The site on this bacterial HIT family protein posed a mixed chemical problem. Its arginines and lysines, many on loops, lay among aromatic rings and exposed backbone, so a binder had to cover nonpolar surface while compensating polar groups for the water they lost. The binder was a nanobody (VHH). Nothing was assayed, and all structures and effects on binding were model predictions.

Target sequence: MPRATNELYKGPGGTVVLPRKLFLDRADGGHLIVYPPKRVWEQSELSAVELAHWSFLVAAVGRAMIDVLPQLEGGCVNYFEAGNWALNDAAPPKGPKRALEHRRVHMHIFGRSRTAKHPAWRWGEAPKLPDYRDRNNWGKGFRPLEAKECSAIIKRARALLEGRYAAT

Starting nanobody: QVQLQESGGGLVQPGGSLRLSCAASGSTDSLYEMGWYRQVPGKERELVATIDTTGETIFADSARGRFTISRGNAKNTVYLQMNNLKPEDTAVYYCWSQAYDDPKDPTWGQGTQVTVSS

Numbering was sequential along each chain, with no antibody scheme applied. All edits were to the binder, and each mutant was made from and compared with the best design so far, the incumbent.

## Mutant 1

For the binder carrying D29->Q + Y100->T, predicted association was disfavored relative to the starting design. In CDR1, D29 had formed a salt bridge with target R20, while Y100 in CDR3 had rested against target A4, V17 and Y35. The mutant could not be placed reliably, but losing either the charge or the ring was a plausible cost.

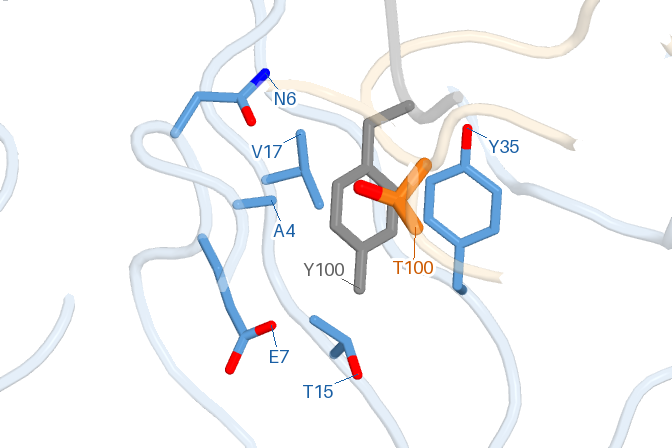
Y100->T overlaid on the earlier pose near target A4, V17 and Y35, with the old side chain gray, the new one orange and target residues blue. Throughout, dashed lines are the polar contacts of just the one model drawn; only those that persist from model to model count as bonds in the text.

## Mutant 2

When Y32->F + P103->V was made, modelled recognition of the target deteriorated. Y32 (CDR1) and P103 (CDR3) had only grazed the target, both at Y35 among other residues. These faint contacts did not explain the loss, and the mutant's pose was uncertain.

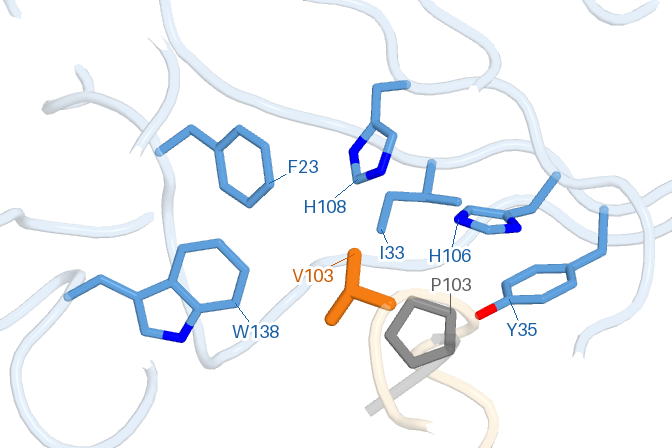
P103->V overlaid on the earlier pose near target I33, Y35 and H106.

## Mutant 3

With T50->Q + D105->E installed, the nanobody was predicted to be an inferior binder. T50 (CDR2) had lightly touched target R39, and D105 (CDR3) had paired with target R135. The longer side chains may have fitted poorly, although no dependable pose showed this.

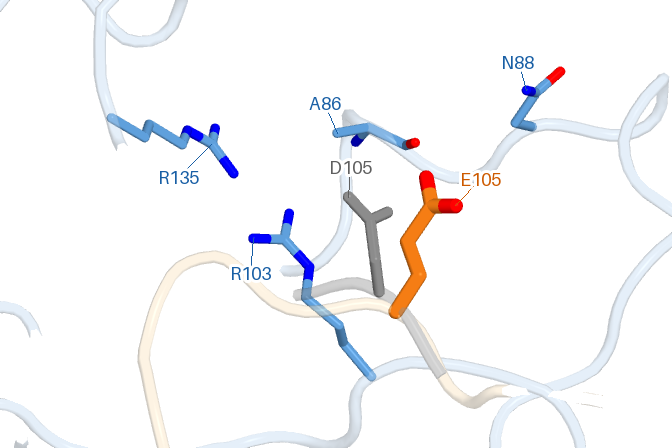
D105->E near target R103 and R135.

## Mutant 4

I51->V + D52->F took computed binding down against the incumbent. Both CDR2 residues had made only marginal contact with target M1. The mutant had no trustworthy placement, and the cause remained open.

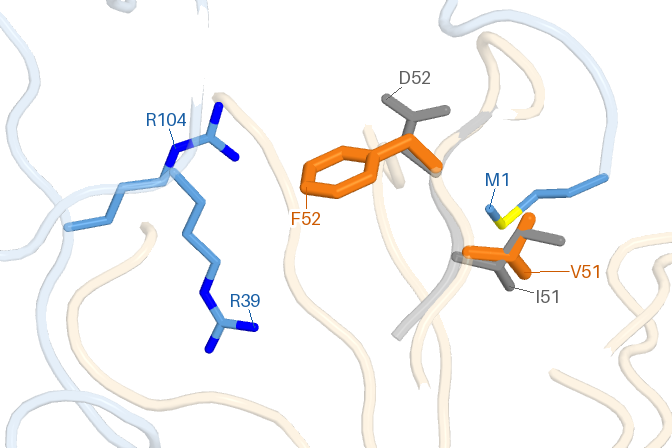
I51->V + D52->F near target M1, R39 and R104.

## Mutant 5

In predicted binding, the T54->S + A99->D + K104->N mutant was improved, and it became the incumbent. In CDR2, S54 hydrogen-bonded to target K10, where threonine had only packed. In CDR3, position 99 made no persistent contact before or after, and N104 lay against target R103 as lysine had. Removing a cation beside an arginine may have eased repulsion, but no edit could be credited alone.

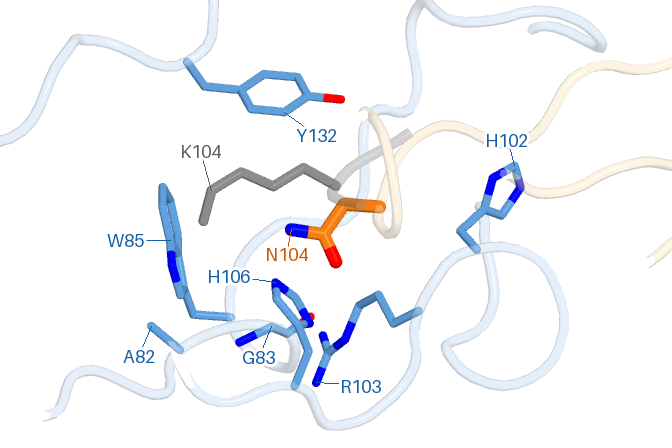
K104->N near target G83, W85 and R103.

## Mutant 6

For the binder carrying E33->D + S54->D, predicted association was strongly favored over the incumbent, and both edits were carried forward. D54 replaced the hydrogen bond to target K10 with packing and a salt bridge. The shorter D33 (CDR1) kept its bridge to target R104 but lost that to R39, while binder Q98 and Y100 gained hydrogen bonds to target R104. The new ion pair was a plausible contributor, though it was not tested separately.

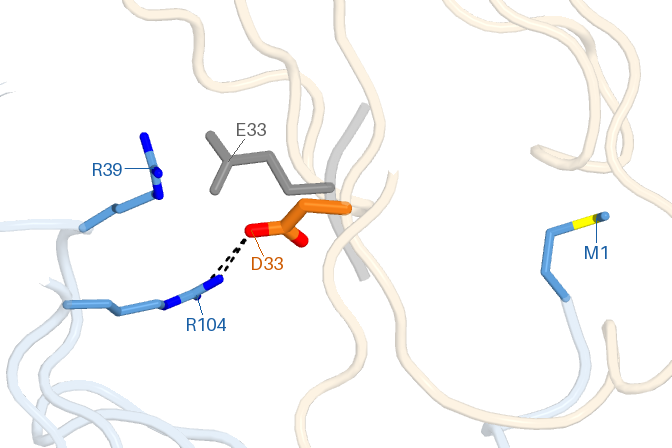
E33->D near target R39 and R104.

## Mutant 7

Once Y100->H + D105->W was made, modelled recognition deteriorated sharply. H100 preserved the tyrosine's contacts with target V17, Y35 and R104. W105 lay against target A91, Y132 and R135, where aspartate had merely brushed K21 and R135. Contacts alone did not account for the decline; the loss of an acid near two cations may have mattered.

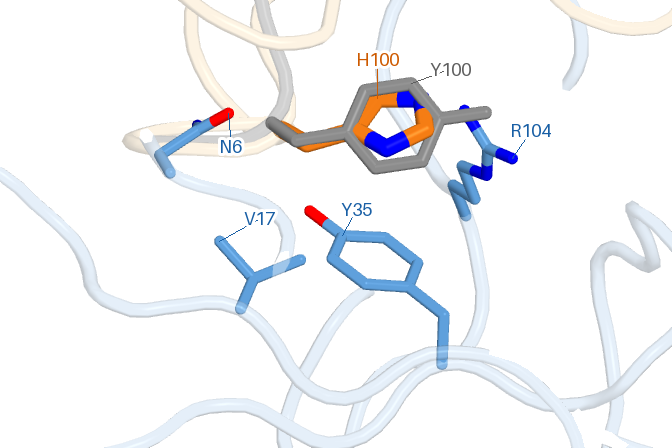
Y100->H near target V17, Y35 and R104.

## Mutant 8

With D33->E + Q98->T installed, the nanobody was predicted to be a superior binder and became the incumbent. The restored E33 bridged both target R39 and R104, whereas T98 (CDR3) gave up glutamine's contacts with R104. The pose shifted, bringing binder Y32 against target Y35 and R39. Glutamate's reach may have helped, but its effect was inseparable from the second edit and the shift.

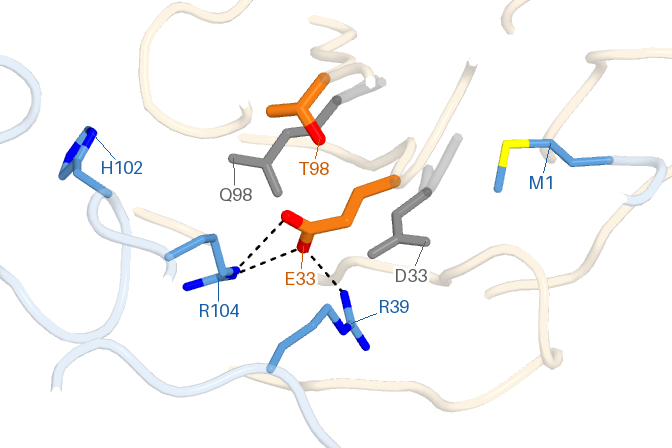
D33->E + Q98->T near target R39, H102 and R104.

## Mutant 9

T50->Y + D105->L sent computed binding far below the incumbent's. T50 had hydrogen-bonded to target R39, and D105 had rested on target Y132. No reliable pose emerged, so crowding by tyrosine and the cost of the lost charge remained conjectures.

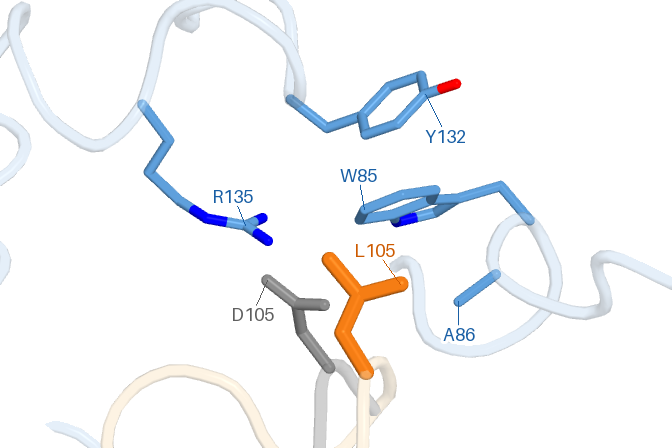
D105->L near target Y132 and R135.

## Mutant 10

In predicted binding, the I58->R + N104->D + D105->F mutant was severely impaired. In CDR2, I58 had packed against target R39, and R58 put a like charge beside it. D104 retained target W85 and A86 but lost G83, R103 and asparagine's hydrogen bond to the R104 backbone. Repulsion and these losses probably outweighed the broader packing of F105 against target W85, Y132 and R135.

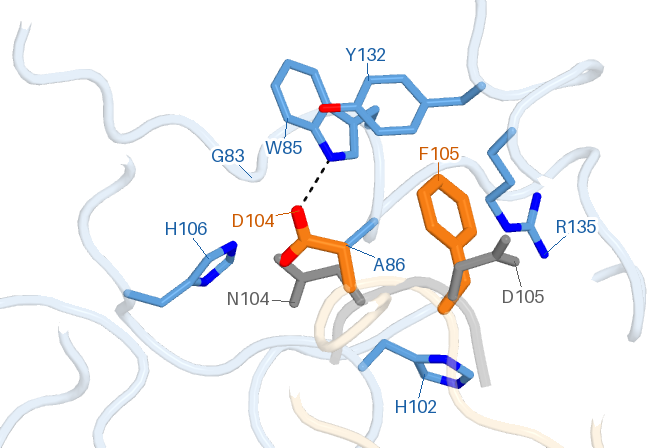
N104->D + D105->F near target W85, A86, Y132 and R135.

## Mutant 11

For the binder carrying L31->P + N104->L, predicted association was strongly disfavored. P31 (CDR1) lost leucine's contact with target M1, and nearby binder D29 lost its backbone pairing with target T5. L104 kept asparagine's neighbors but not its hydrogen bond to the target R104 backbone. Either a distorted CDR1 or the missing amide could have been responsible.

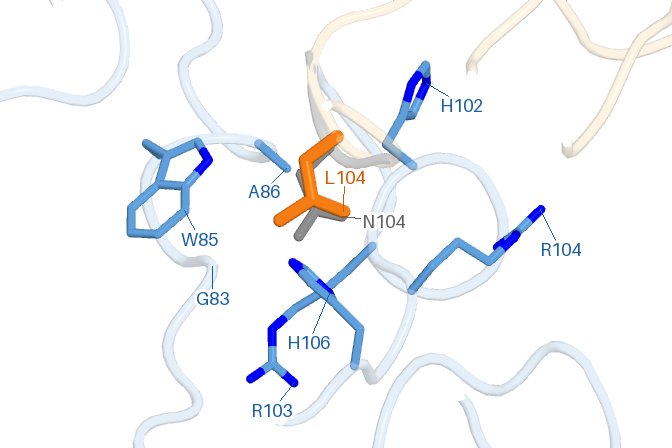
N104->L near target W85, R103 and R104.

## Mutant 12

When Y100->K + D105->I was made, modelled recognition deteriorated greatly. Y100 had fitted among target A4, E7, V17 and Y35, hydrogen-bonding to E7, and D105 had touched target Y132. The new pose was unresolved, but replacing a ring with a cation while removing an acid probably suited this basic surface poorly.

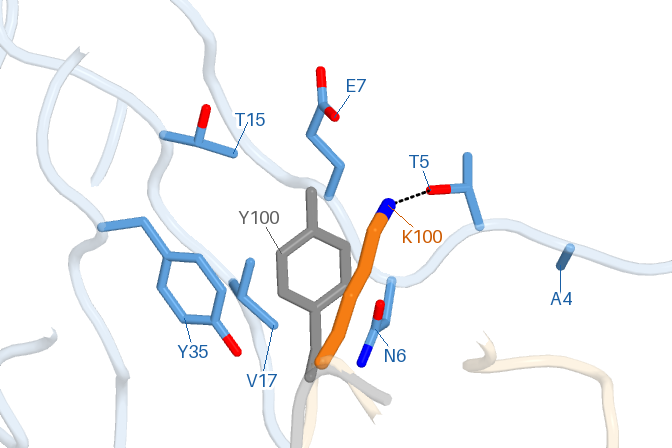
Y100->K near target A4, E7, V17 and Y35.

## Mutant 13

With Y32->S + D102->M installed, the nanobody was expected to be a far inferior binder. The small S32 lost the ring's packing against target Y35 and R39. In CDR3, M102 touched target K21, R135 and W138 but forfeited aspartate's hydrogen bond to W85 and salt bridge with R135. The new packing apparently did not repay the combined losses.

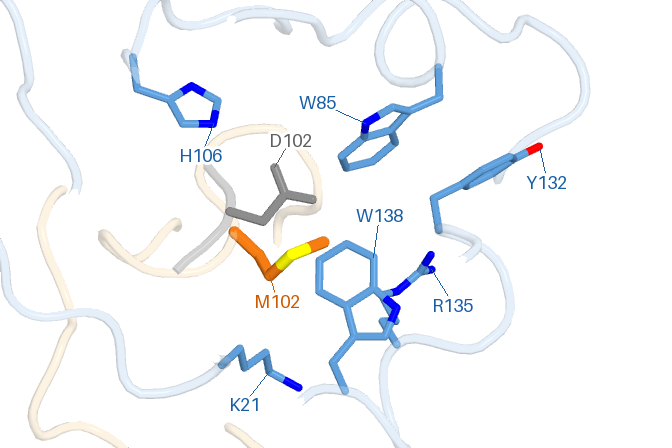
D102->M near target K21, W85, R135 and W138.

## Mutant 14

Y32->M + Y100->A + D102->Y brought computed binding steeply down. The edits removed two rings that had lain against target Y35, along with the carboxylate that had engaged target W85 and R135. Any of these losses could have mattered, and the mutant could not be positioned with confidence.

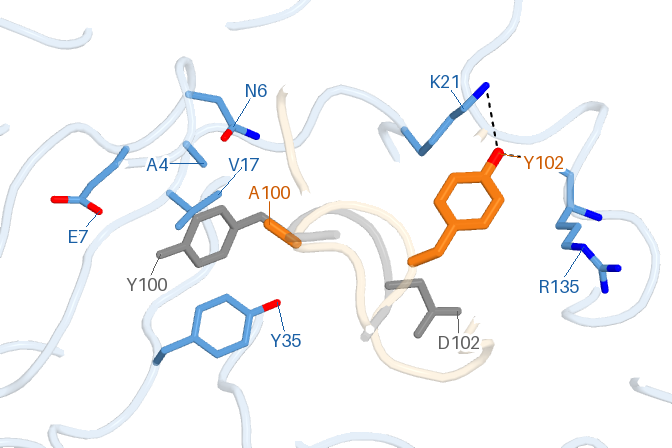
Y100->A + D102->Y near target V17, Y35 and R135.

## Mutant 15

In predicted binding, the D29->S + I51->Y + N104->S mutant was greatly impaired. S29 kept the backbone bonds to target T5 but exchanged the salt bridge with R20 for a hydrogen bond. Position 51 remained peripheral. S104 contacted target N84 and R135 in place of asparagine's partners, suggesting that a shorter polar group could not do the same job, although the other edits may have shared the cost.

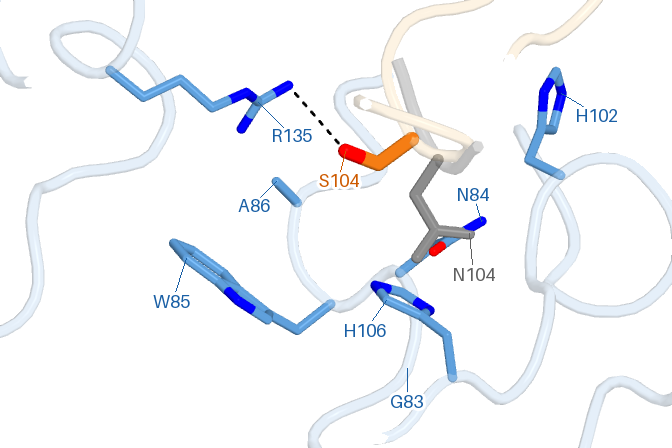
N104->S near target N84, W85 and R135.

## Mutant 16

For the binder carrying M34->L + I51->Y + N104->W, predicted association was heavily disfavored. L34 (CDR1) still touched target M1, and position 51 again hardly engaged. W104 reached target H106, H108 and R135 but lost G83, R103 and the bond to the R104 backbone. Bulk seemed a poor substitute for that bond, though effects within the nanobody were not excluded.

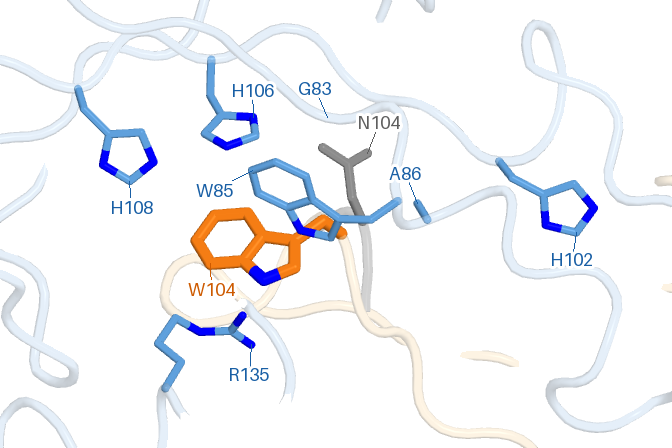
N104->W near target W85, H106, H108 and R135.

## Mutant 17

Once D101->E + N104->F was made, modelled recognition deteriorated severely. D101 (CDR3) had hydrogen-bonded to the backbone of target R20 and K21, and N104 to that of target R104. No credible pose was obtained. Because such bonds demand close geometry, an extra methylene may have disturbed the first pair, and a phenyl ring could not replace the amide.

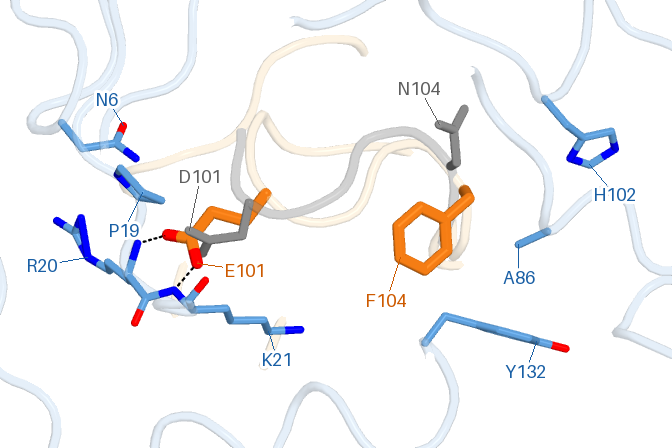
D101->E + N104->F near target R20, K21 and A86.

## Mutant 18

With D101->Y + P103->Y installed, the nanobody was predicted to be a much poorer binder. D101 had held the backbone of target R20 and K21, and P103 had nestled against target Y35, R104 and H106. Two large rings may have crowded the site or reshaped CDR3, but the pose was too uncertain to tell.

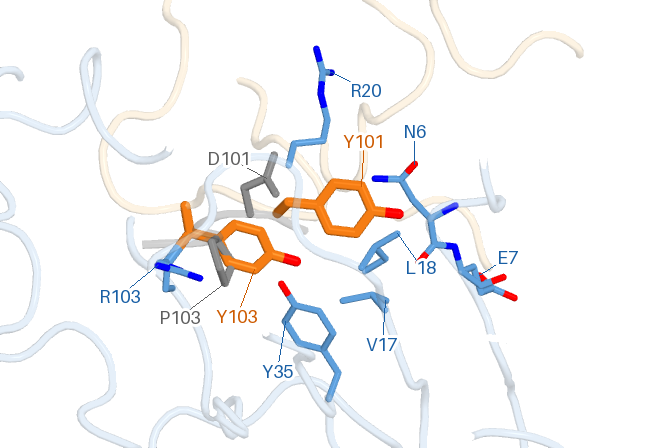
D101->Y + P103->Y near target R20, Y35 and R103.

## Final design and preferences of the site

Mutant 8 ranked highest, with predicted binding far better than that of the start and a confidently modelled interface. Its net edits were T54->D + Q98->T + A99->D + K104->N.

Final nanobody: QVQLQESGGGLVQPGGSLRLSCAASGSTDSLYEMGWYRQVPGKERELVATIDTDGETIFADSARGRFTISRGNAKNTVYLQMNNLKPEDTAVYYCWSTDYDDPNDPTWGQGTQVTVSS

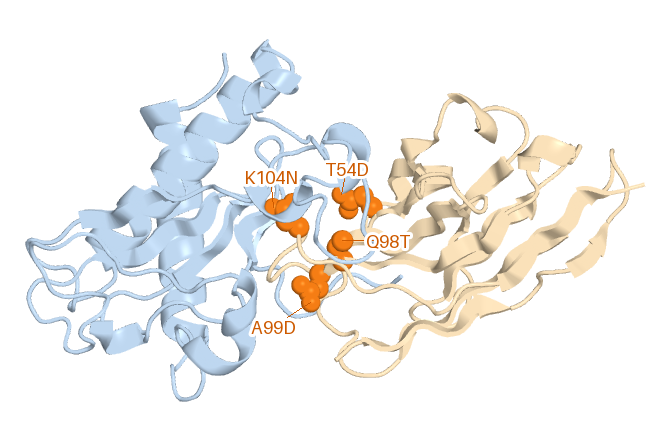
The final complex, with the target pale blue, the binder pale orange and side chains differing from the start as orange spheres.

The predictions favored binder acids matched to target cations: D29 with R20, E33 with R39 and R104, D52 with R39, D54 with K10, and D102 with R135. They also favored rings at binder Y32 and Y100, with a compact P103, around target Y35, and short polar side chains at binder D101 and N104 that bonded to target backbone. The framework extended the interface through Y37, E44, R71 and W108, which met target E101, R98, M1 and P93, respectively.

The predictions disfavored mutants that put a cation beside target R39, replaced binder Y100 or N104, or traded acids for hydrophobic bulk, even when packing increased. Every mutant that altered binder D105 also lost ground, despite that residue's modest contacts. Because edits always came in groups, each of these positional preferences remained an inference.